Target, an Apple domain-containing protein from Bradyrhizobium: MHLRHLIVASVVLITFGQFDPASAQDAFSTNIDRPGADYRSFDTYEDAQACRQTCNREMPRCRAWTYVKAPANWHGLQQPPARCWLKSIVPRARANPCCISGVSGGQRID

Starting design, an 88-residue minibinder: MIYKIAVNIDVFDEKGNFLKSAFSAKEVDIKSVEDLKEEVAKTVLRALKKNKLEKYPAEVDVFIDGELAREFDATAKTLKEEVEKAFA

The target site consists mostly of loops, with nonpolar Pro35, Ala37, Ile89 and Val90 alongside positively charged Arg63, Arg92 and Arg94. The binder meets it mainly with its strands. All structures and effects on binding here come from computational prediction, not laboratory measurement.

Every swap is made in the binder, on the best design so far, called the template.

## Trial 1

Problem: What follows from phenylalanine 12 to methionine, serine 32 to asparagine and glutamate 59 to arginine?

Solution: Predicted binding is far weaker, and no reliable pose emerges. Binder Glu59, on strand 3, forms salt bridges with target Arg92 and Arg94, which another arginine would probably repel. The swap at 12 may also disturb packing on Arg94.

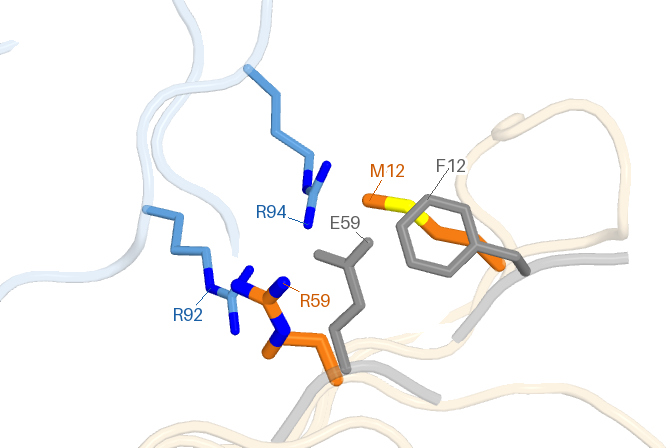
Glutamate 59 to arginine and phenylalanine 12 to methionine on the earlier pose, with old side chains gray, new ones orange, and target Arg92 and Arg94 blue. Throughout, dashed lines are the polar contacts of just the one model drawn; the description keeps to bonds found in a majority of the models.

## Trial 2

Problem: How do glutamate 34 to asparagine, glutamate 59 to threonine and phenylalanine 87 to serine fare?

Solution: They are predicted to be very harmful. Only position 59 has steady target contacts beforehand, and threonine may be too short to reach target Arg92 and Arg94.

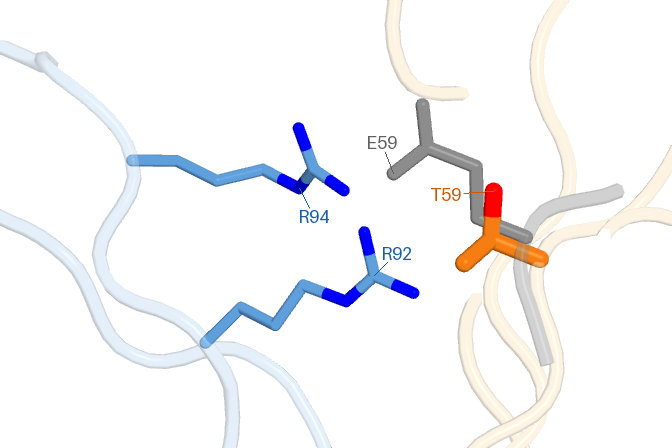
Glutamate 59 to threonine, overlaid beside target Arg92 and Arg94.

## Trial 3

Problem: What about asparagine 8 to aspartate, phenylalanine 23 to threonine, valine 33 to alanine and aspartate 61 to phenylalanine?

Solution: Predicted affinity is lower, and the pose is uncertain. Binder Asn8 hydrogen-bonds to the target backbone at Pro35 and Ala37, Phe23 covers target Ala37 and Ile89, and Asp61 pairs with target Arg92. Losing a hydrogen-bond donor, a ring and that pairing could each contribute.

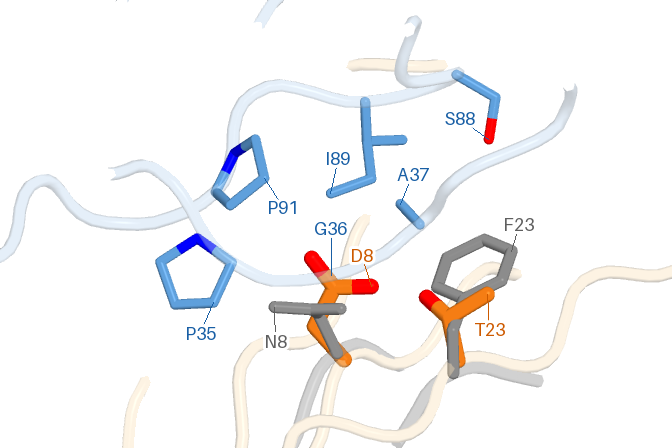
Asparagine 8 to aspartate and phenylalanine 23 to threonine, overlaid near target Pro35, Ala37 and Ile89.

## Trial 4

Problem: What comes of aspartate 10 to glycine, glutamate 59 to lysine, aspartate 61 to glutamate and alanine 69 to valine?

Solution: Predicted binding is weaker, so the starting design remains the template. Glycine cannot keep the salt bridge from strand 1 to target Arg94, and lysine probably brings repulsion from the same arginine.

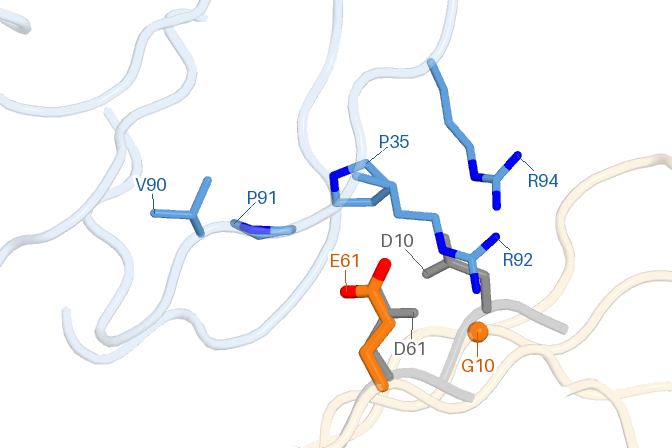
Aspartate 61 to glutamate and aspartate 10 to glycine, overlaid near target Arg92 and Arg94.

## Trial 5

Problem: What happens with phenylalanine 12 to leucine, valine 33 to threonine, phenylalanine 87 to serine and alanine 88 to histidine?

Solution: Predicted affinity is higher, and this becomes the template. Binder Leu12 only grazes target Arg94, where phenylalanine packed, and the other three make no lasting contact. The pose shifts: binder Asp73 gains a salt bridge to target Arg92, while Asn8 loses its hydrogen bond to target Pro35. These contacts do not clearly explain the gain.

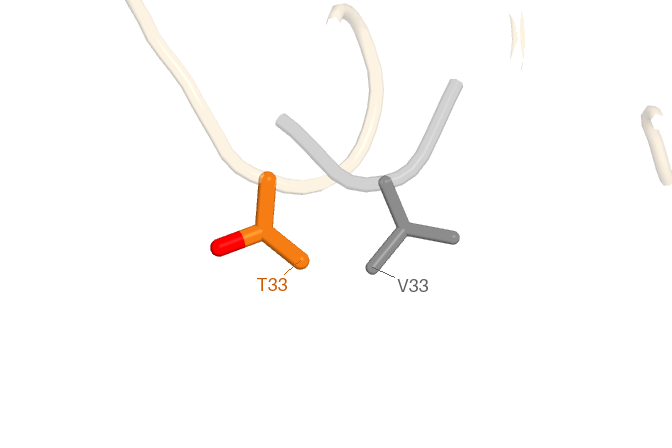
Valine 33 to threonine, with the old binder on the new pose and no target residue nearby.

## Trial 6

Problem: How does the template take valine 7 to isoleucine, serine 21 to threonine, phenylalanine 23 to isoleucine and glutamate 59 to glutamine?

Solution: Predicted binding is much weaker, with no dependable pose. On strand 2, Ser21 rests against target Pro35 and Phe23 against target Ala37 and Ile89. Branched replacements may fit poorly there, though no swap is tested alone.

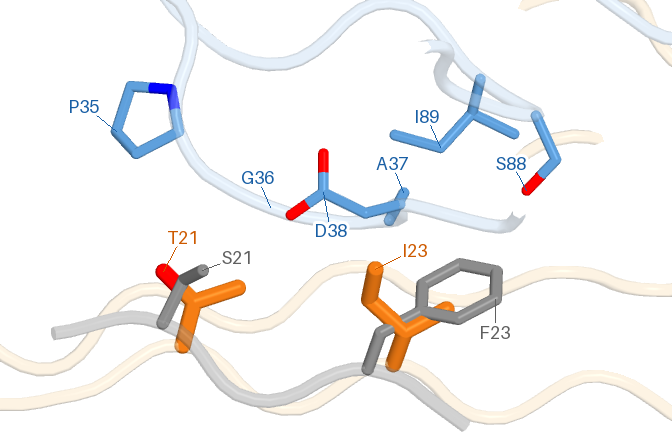
Phenylalanine 23 to isoleucine and serine 21 to threonine, overlaid near target Pro35, Ala37 and Ile89.

## Trial 7

Problem: What do aspartate 10 to histidine, alanine 47 to valine and phenylalanine 63 to tyrosine do?

Solution: They are predicted to be helpful, and all enter the template. Binder His10 trades a salt bridge for packing against target Pro35, Arg92 and Arg94, plus hydrogen bonds to Arg94 and the Pro35 backbone. Binder Tyr63 still covers target Ile89 and adds packing and a backbone hydrogen bond at Val90. Both rings may help by combining shape with polar bonding, while Val47 makes no steady contact.

Elsewhere, binder Asn8 regains its bond to target Pro35. At target Arg92, binder Glu71 replaces Asp73 as a salt-bridge partner, and Asp61 loses its packing.

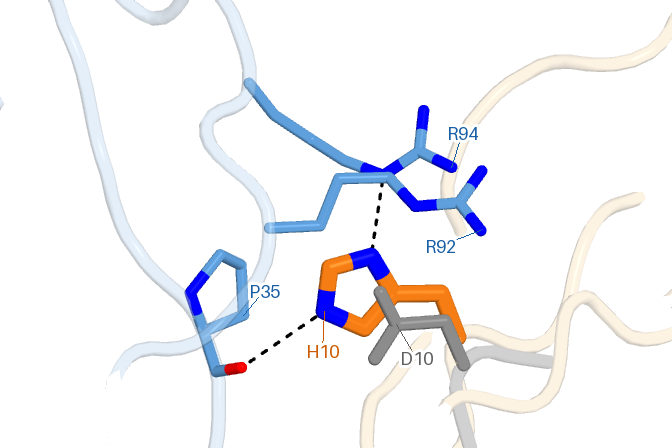
Aspartate 10 to histidine beside target Pro35, Arg92 and Arg94.

## Trial 8

Problem: What results from histidine 10 to aspartate, glutamate 59 to glutamine and tyrosine 63 to glutamate?

Solution: Predicted affinity is far lower. Both newly acquired rings give way to acids, probably sacrificing packing on target Pro35, Ile89 and Val90.

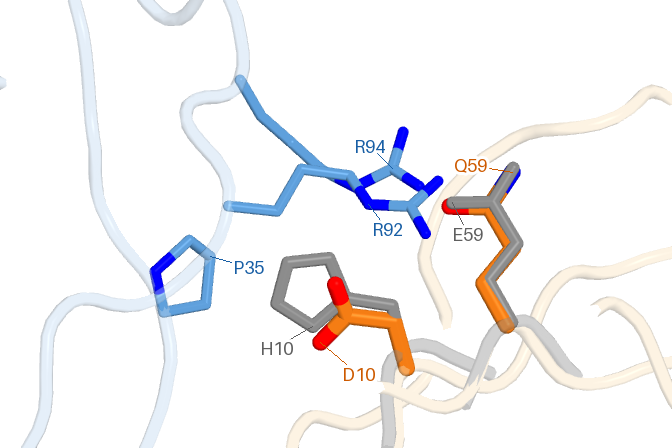
Histidine 10 to aspartate and glutamate 59 to glutamine, overlaid near target Pro35, Arg92 and Arg94.

## Trial 9

Problem: What about valine 7 to isoleucine, histidine 10 to aspartate and leucine 12 to phenylalanine, all on strand 1?

Solution: The set is predicted to be very harmful. Losing His10's bonds to target Pro35 and Arg94 is a plausible cause. However, the starting design carries both Asp10 and Phe12, so the swap at 7 may matter too.

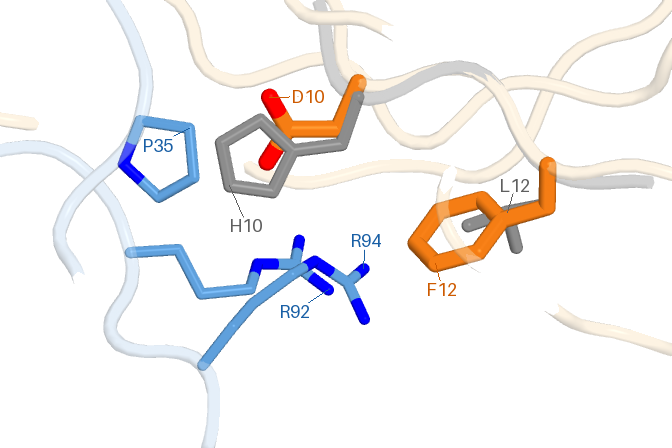
Histidine 10 to aspartate and leucine 12 to phenylalanine, overlaid near target Pro35, Arg92 and Arg94.

## Trial 10

Problem: How do asparagine 8 to glycine, phenylalanine 23 to tyrosine, aspartate 61 to serine and glutamate 67 to valine fare?

Solution: Predicted binding is much weaker. In the template, Asp61 pairs with target Arg92 and Glu67, on strand 4, with target Arg63. Neither replacement can form a salt bridge, and glycine lacks a side chain to meet target Ile89.

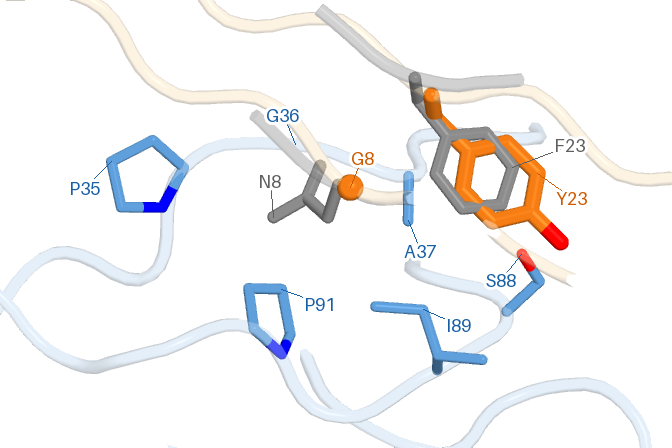
Phenylalanine 23 to tyrosine and asparagine 8 to glycine, overlaid near target Pro35, Ala37 and Ile89.

## Trial 11

Problem: What follows from leucine 12 to threonine, phenylalanine 23 to tryptophan, tyrosine 63 to tryptophan and glycine 66 to leucine?

Solution: Predicted affinity is far lower, with no settled pose. Two tryptophans may crowd target Ile89, and leucine may distort the loop where the backbone of binder Gly66 bonds to target Arg63.

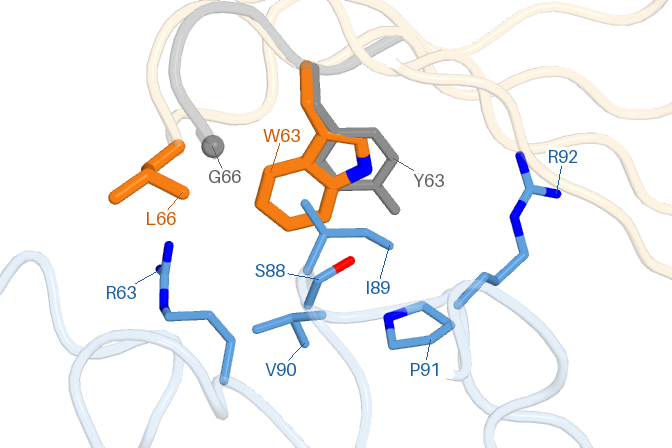
Tyrosine 63 to tryptophan and glycine 66 to leucine, overlaid near target Arg63, Ile89 and Val90.

## Trial 12

Problem: What comes of phenylalanine 18 to valine, tyrosine 63 to phenylalanine and glutamate 67 to glutamine?

Solution: Together they are predicted to be very harmful. Binder Phe18 reaches from a loop to target Pro35 and Arg94, and valine probably covers less. Also gone are the hydroxyl available to target Val90 and the charge facing target Arg63.

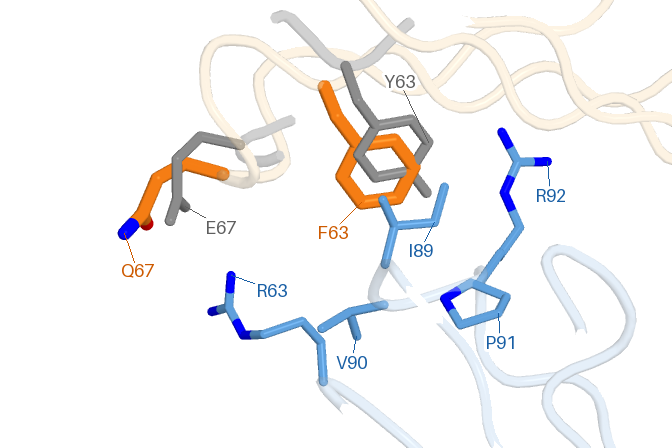
Tyrosine 63 to phenylalanine and glutamate 67 to glutamine, with target Arg63, Ile89 and Val90.

## Trial 13

Problem: What happens with histidine 10 to aspartate, aspartate 61 to tryptophan and glutamate 71 to aspartate?

Solution: Predicted binding is far weaker. All three positions contact target Arg92 in the template, and none holds a steady contact afterward. The binder shifts, also losing Asn8's packing on target Ile89, Glu59's on target Arg92, and Gly66's bond to target Arg63.

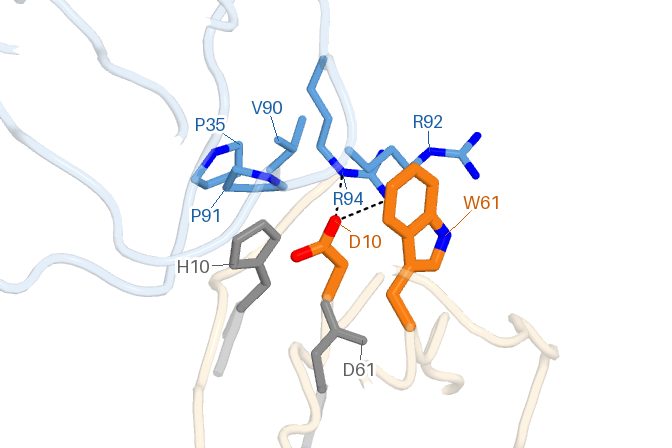
Histidine 10 to aspartate and aspartate 61 to tryptophan, with target Pro35, Arg92 and Arg94.

## Trial 14

Problem: What do phenylalanine 23 to aspartate, tyrosine 63 to serine and glutamate 67 to lysine do?

Solution: They leave predicted affinity much lower. Small polar groups replace both rings on target Ile89, likely uncovering it, while lysine may repel target Arg63.

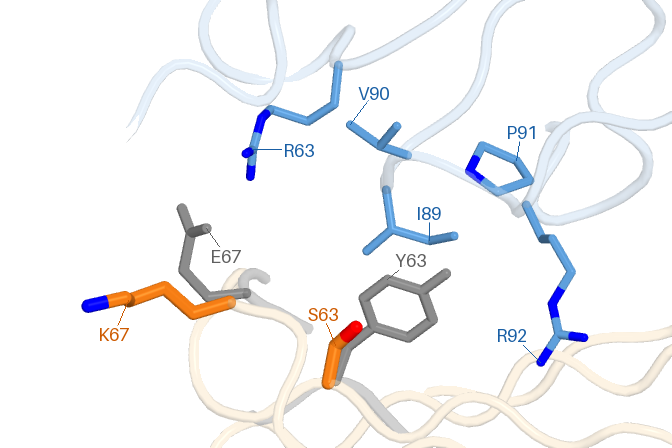
Tyrosine 63 to serine and glutamate 67 to lysine, overlaid near target Arg63, Ile89 and Val90.

## Trial 15

Problem: What about histidine 10 to glutamate, phenylalanine 18 to aspartate, serine 21 to tyrosine and glutamate 71 to glutamine?

Solution: The combination is predicted to be very harmful. The first three positions pack around target Pro35, whose nonpolar ring probably suits acids poorly and may leave little room for tyrosine.

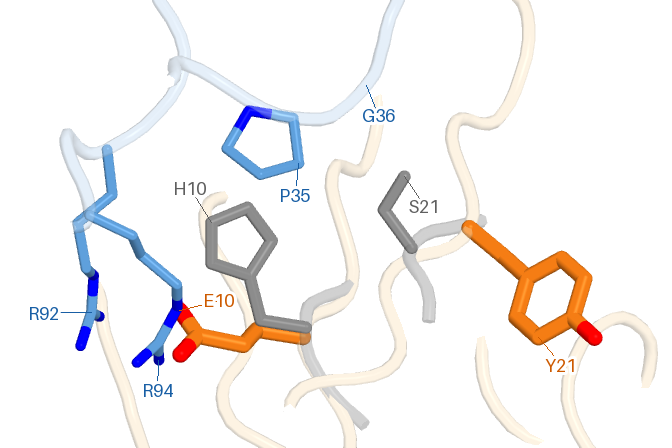
Histidine 10 to glutamate and serine 21 to tyrosine, overlaid near target Pro35, Arg92 and Arg94.

## Trial 16

Problem: What results from leucine 12 to aspartate, phenylalanine 18 to isoleucine, serine 21 to isoleucine and glutamate 67 to tryptophan?

Solution: Predicted binding is much weaker, and the binder cannot be placed reliably. The isoleucines may upset the fit around target Pro35, and tryptophan cannot keep the salt bridge to target Arg63.

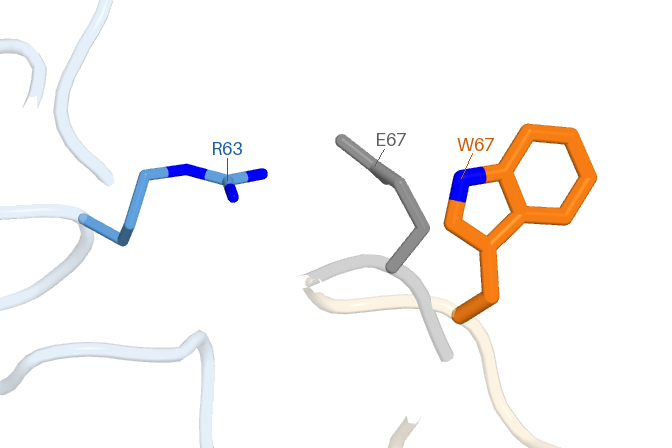
Glutamate 67 to tryptophan, overlaid beside target Arg63.

## Trial 17

Problem: How do alanine 25 to glutamate, threonine 43 to serine and glutamate 59 to glutamine fare?

Solution: Predicted affinity is higher, and all three join the template. Binder Gln59 replaces salt bridges with hydrogen bonds to target Arg92 and Arg94 and still lies against Arg92, which loses its salt bridge to binder Glu71. Positions 25 and 43 make no steady contact, but could contribute indirectly.

Position 59 thus seems not to need a charge. The same glutamine appears in trials 6 and 8, suggesting that those losses depend on its companion swaps.

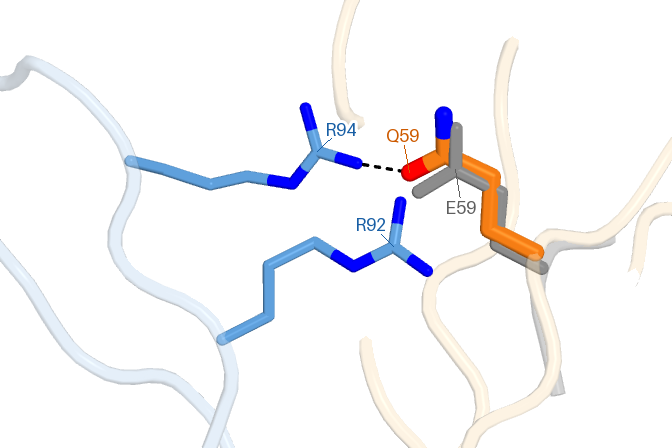
Glutamate 59 to glutamine beside target Arg92 and Arg94.

## Trial 18

Problem: What follows from serine 21 to glutamine, tyrosine 63 to histidine, glutamate 67 to tyrosine and glutamate 71 to arginine?

Solution: Predicted binding is far weaker, and the template stands. Binder Glu71 only brushes target Arg92, but arginine there could repel it. The other swaps put contacts with target Pro35, Val90 and Arg63 at risk.

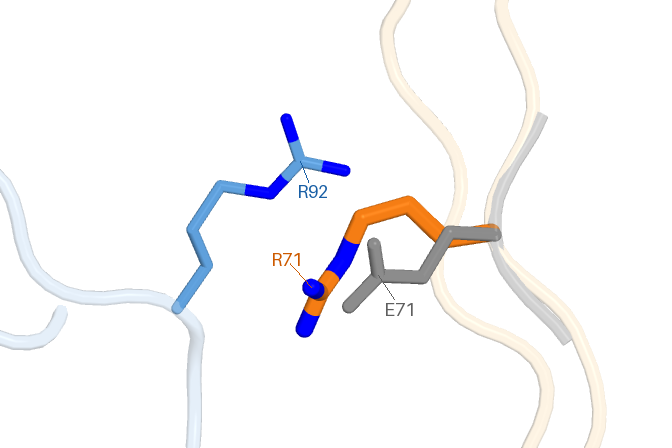
Glutamate 71 to arginine, overlaid beside target Arg92.

## What the predictions favor

The best design comes from trial 17 and carries the swaps of trials 5, 7 and 17, with far higher predicted affinity than the start: MIYKIAVNIHVLDEKGNFLKSAFSEKEVDIKSTEDLKEEVAKSVLRVLKKNKLEKYPAQVDVYIDGELAREFDATAKTLKEEVEKASH

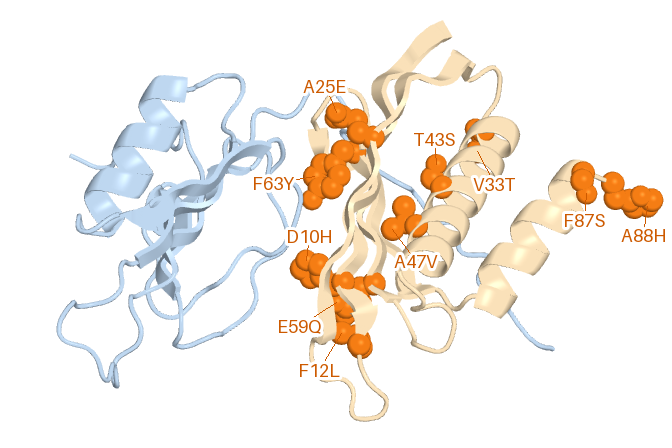
The final complex, with the target pale blue, the binder pale orange and side chains changed from the start as orange spheres.

Because swaps always come in groups, individual roles are inferred. The predictions favor binder rings over the target's nonpolar patches: Phe23 on target Ala37 and Ile89, and Phe18 on target Pro35 beside a small binder Ser21. Binder Asn8, His10 and Tyr63 combine packing with hydrogen bonds to the target backbone.

For the target's arginines, they favor acids at binder positions 61 and 67, Gly66 in the loop, and a long hydrogen-bond acceptor such as glutamine at 59. They disfavor designs that put positive charge at 59, 67 or 71, strip the rings from 10, 18, 23 or 63, or add bulk at 21, 23 or 66.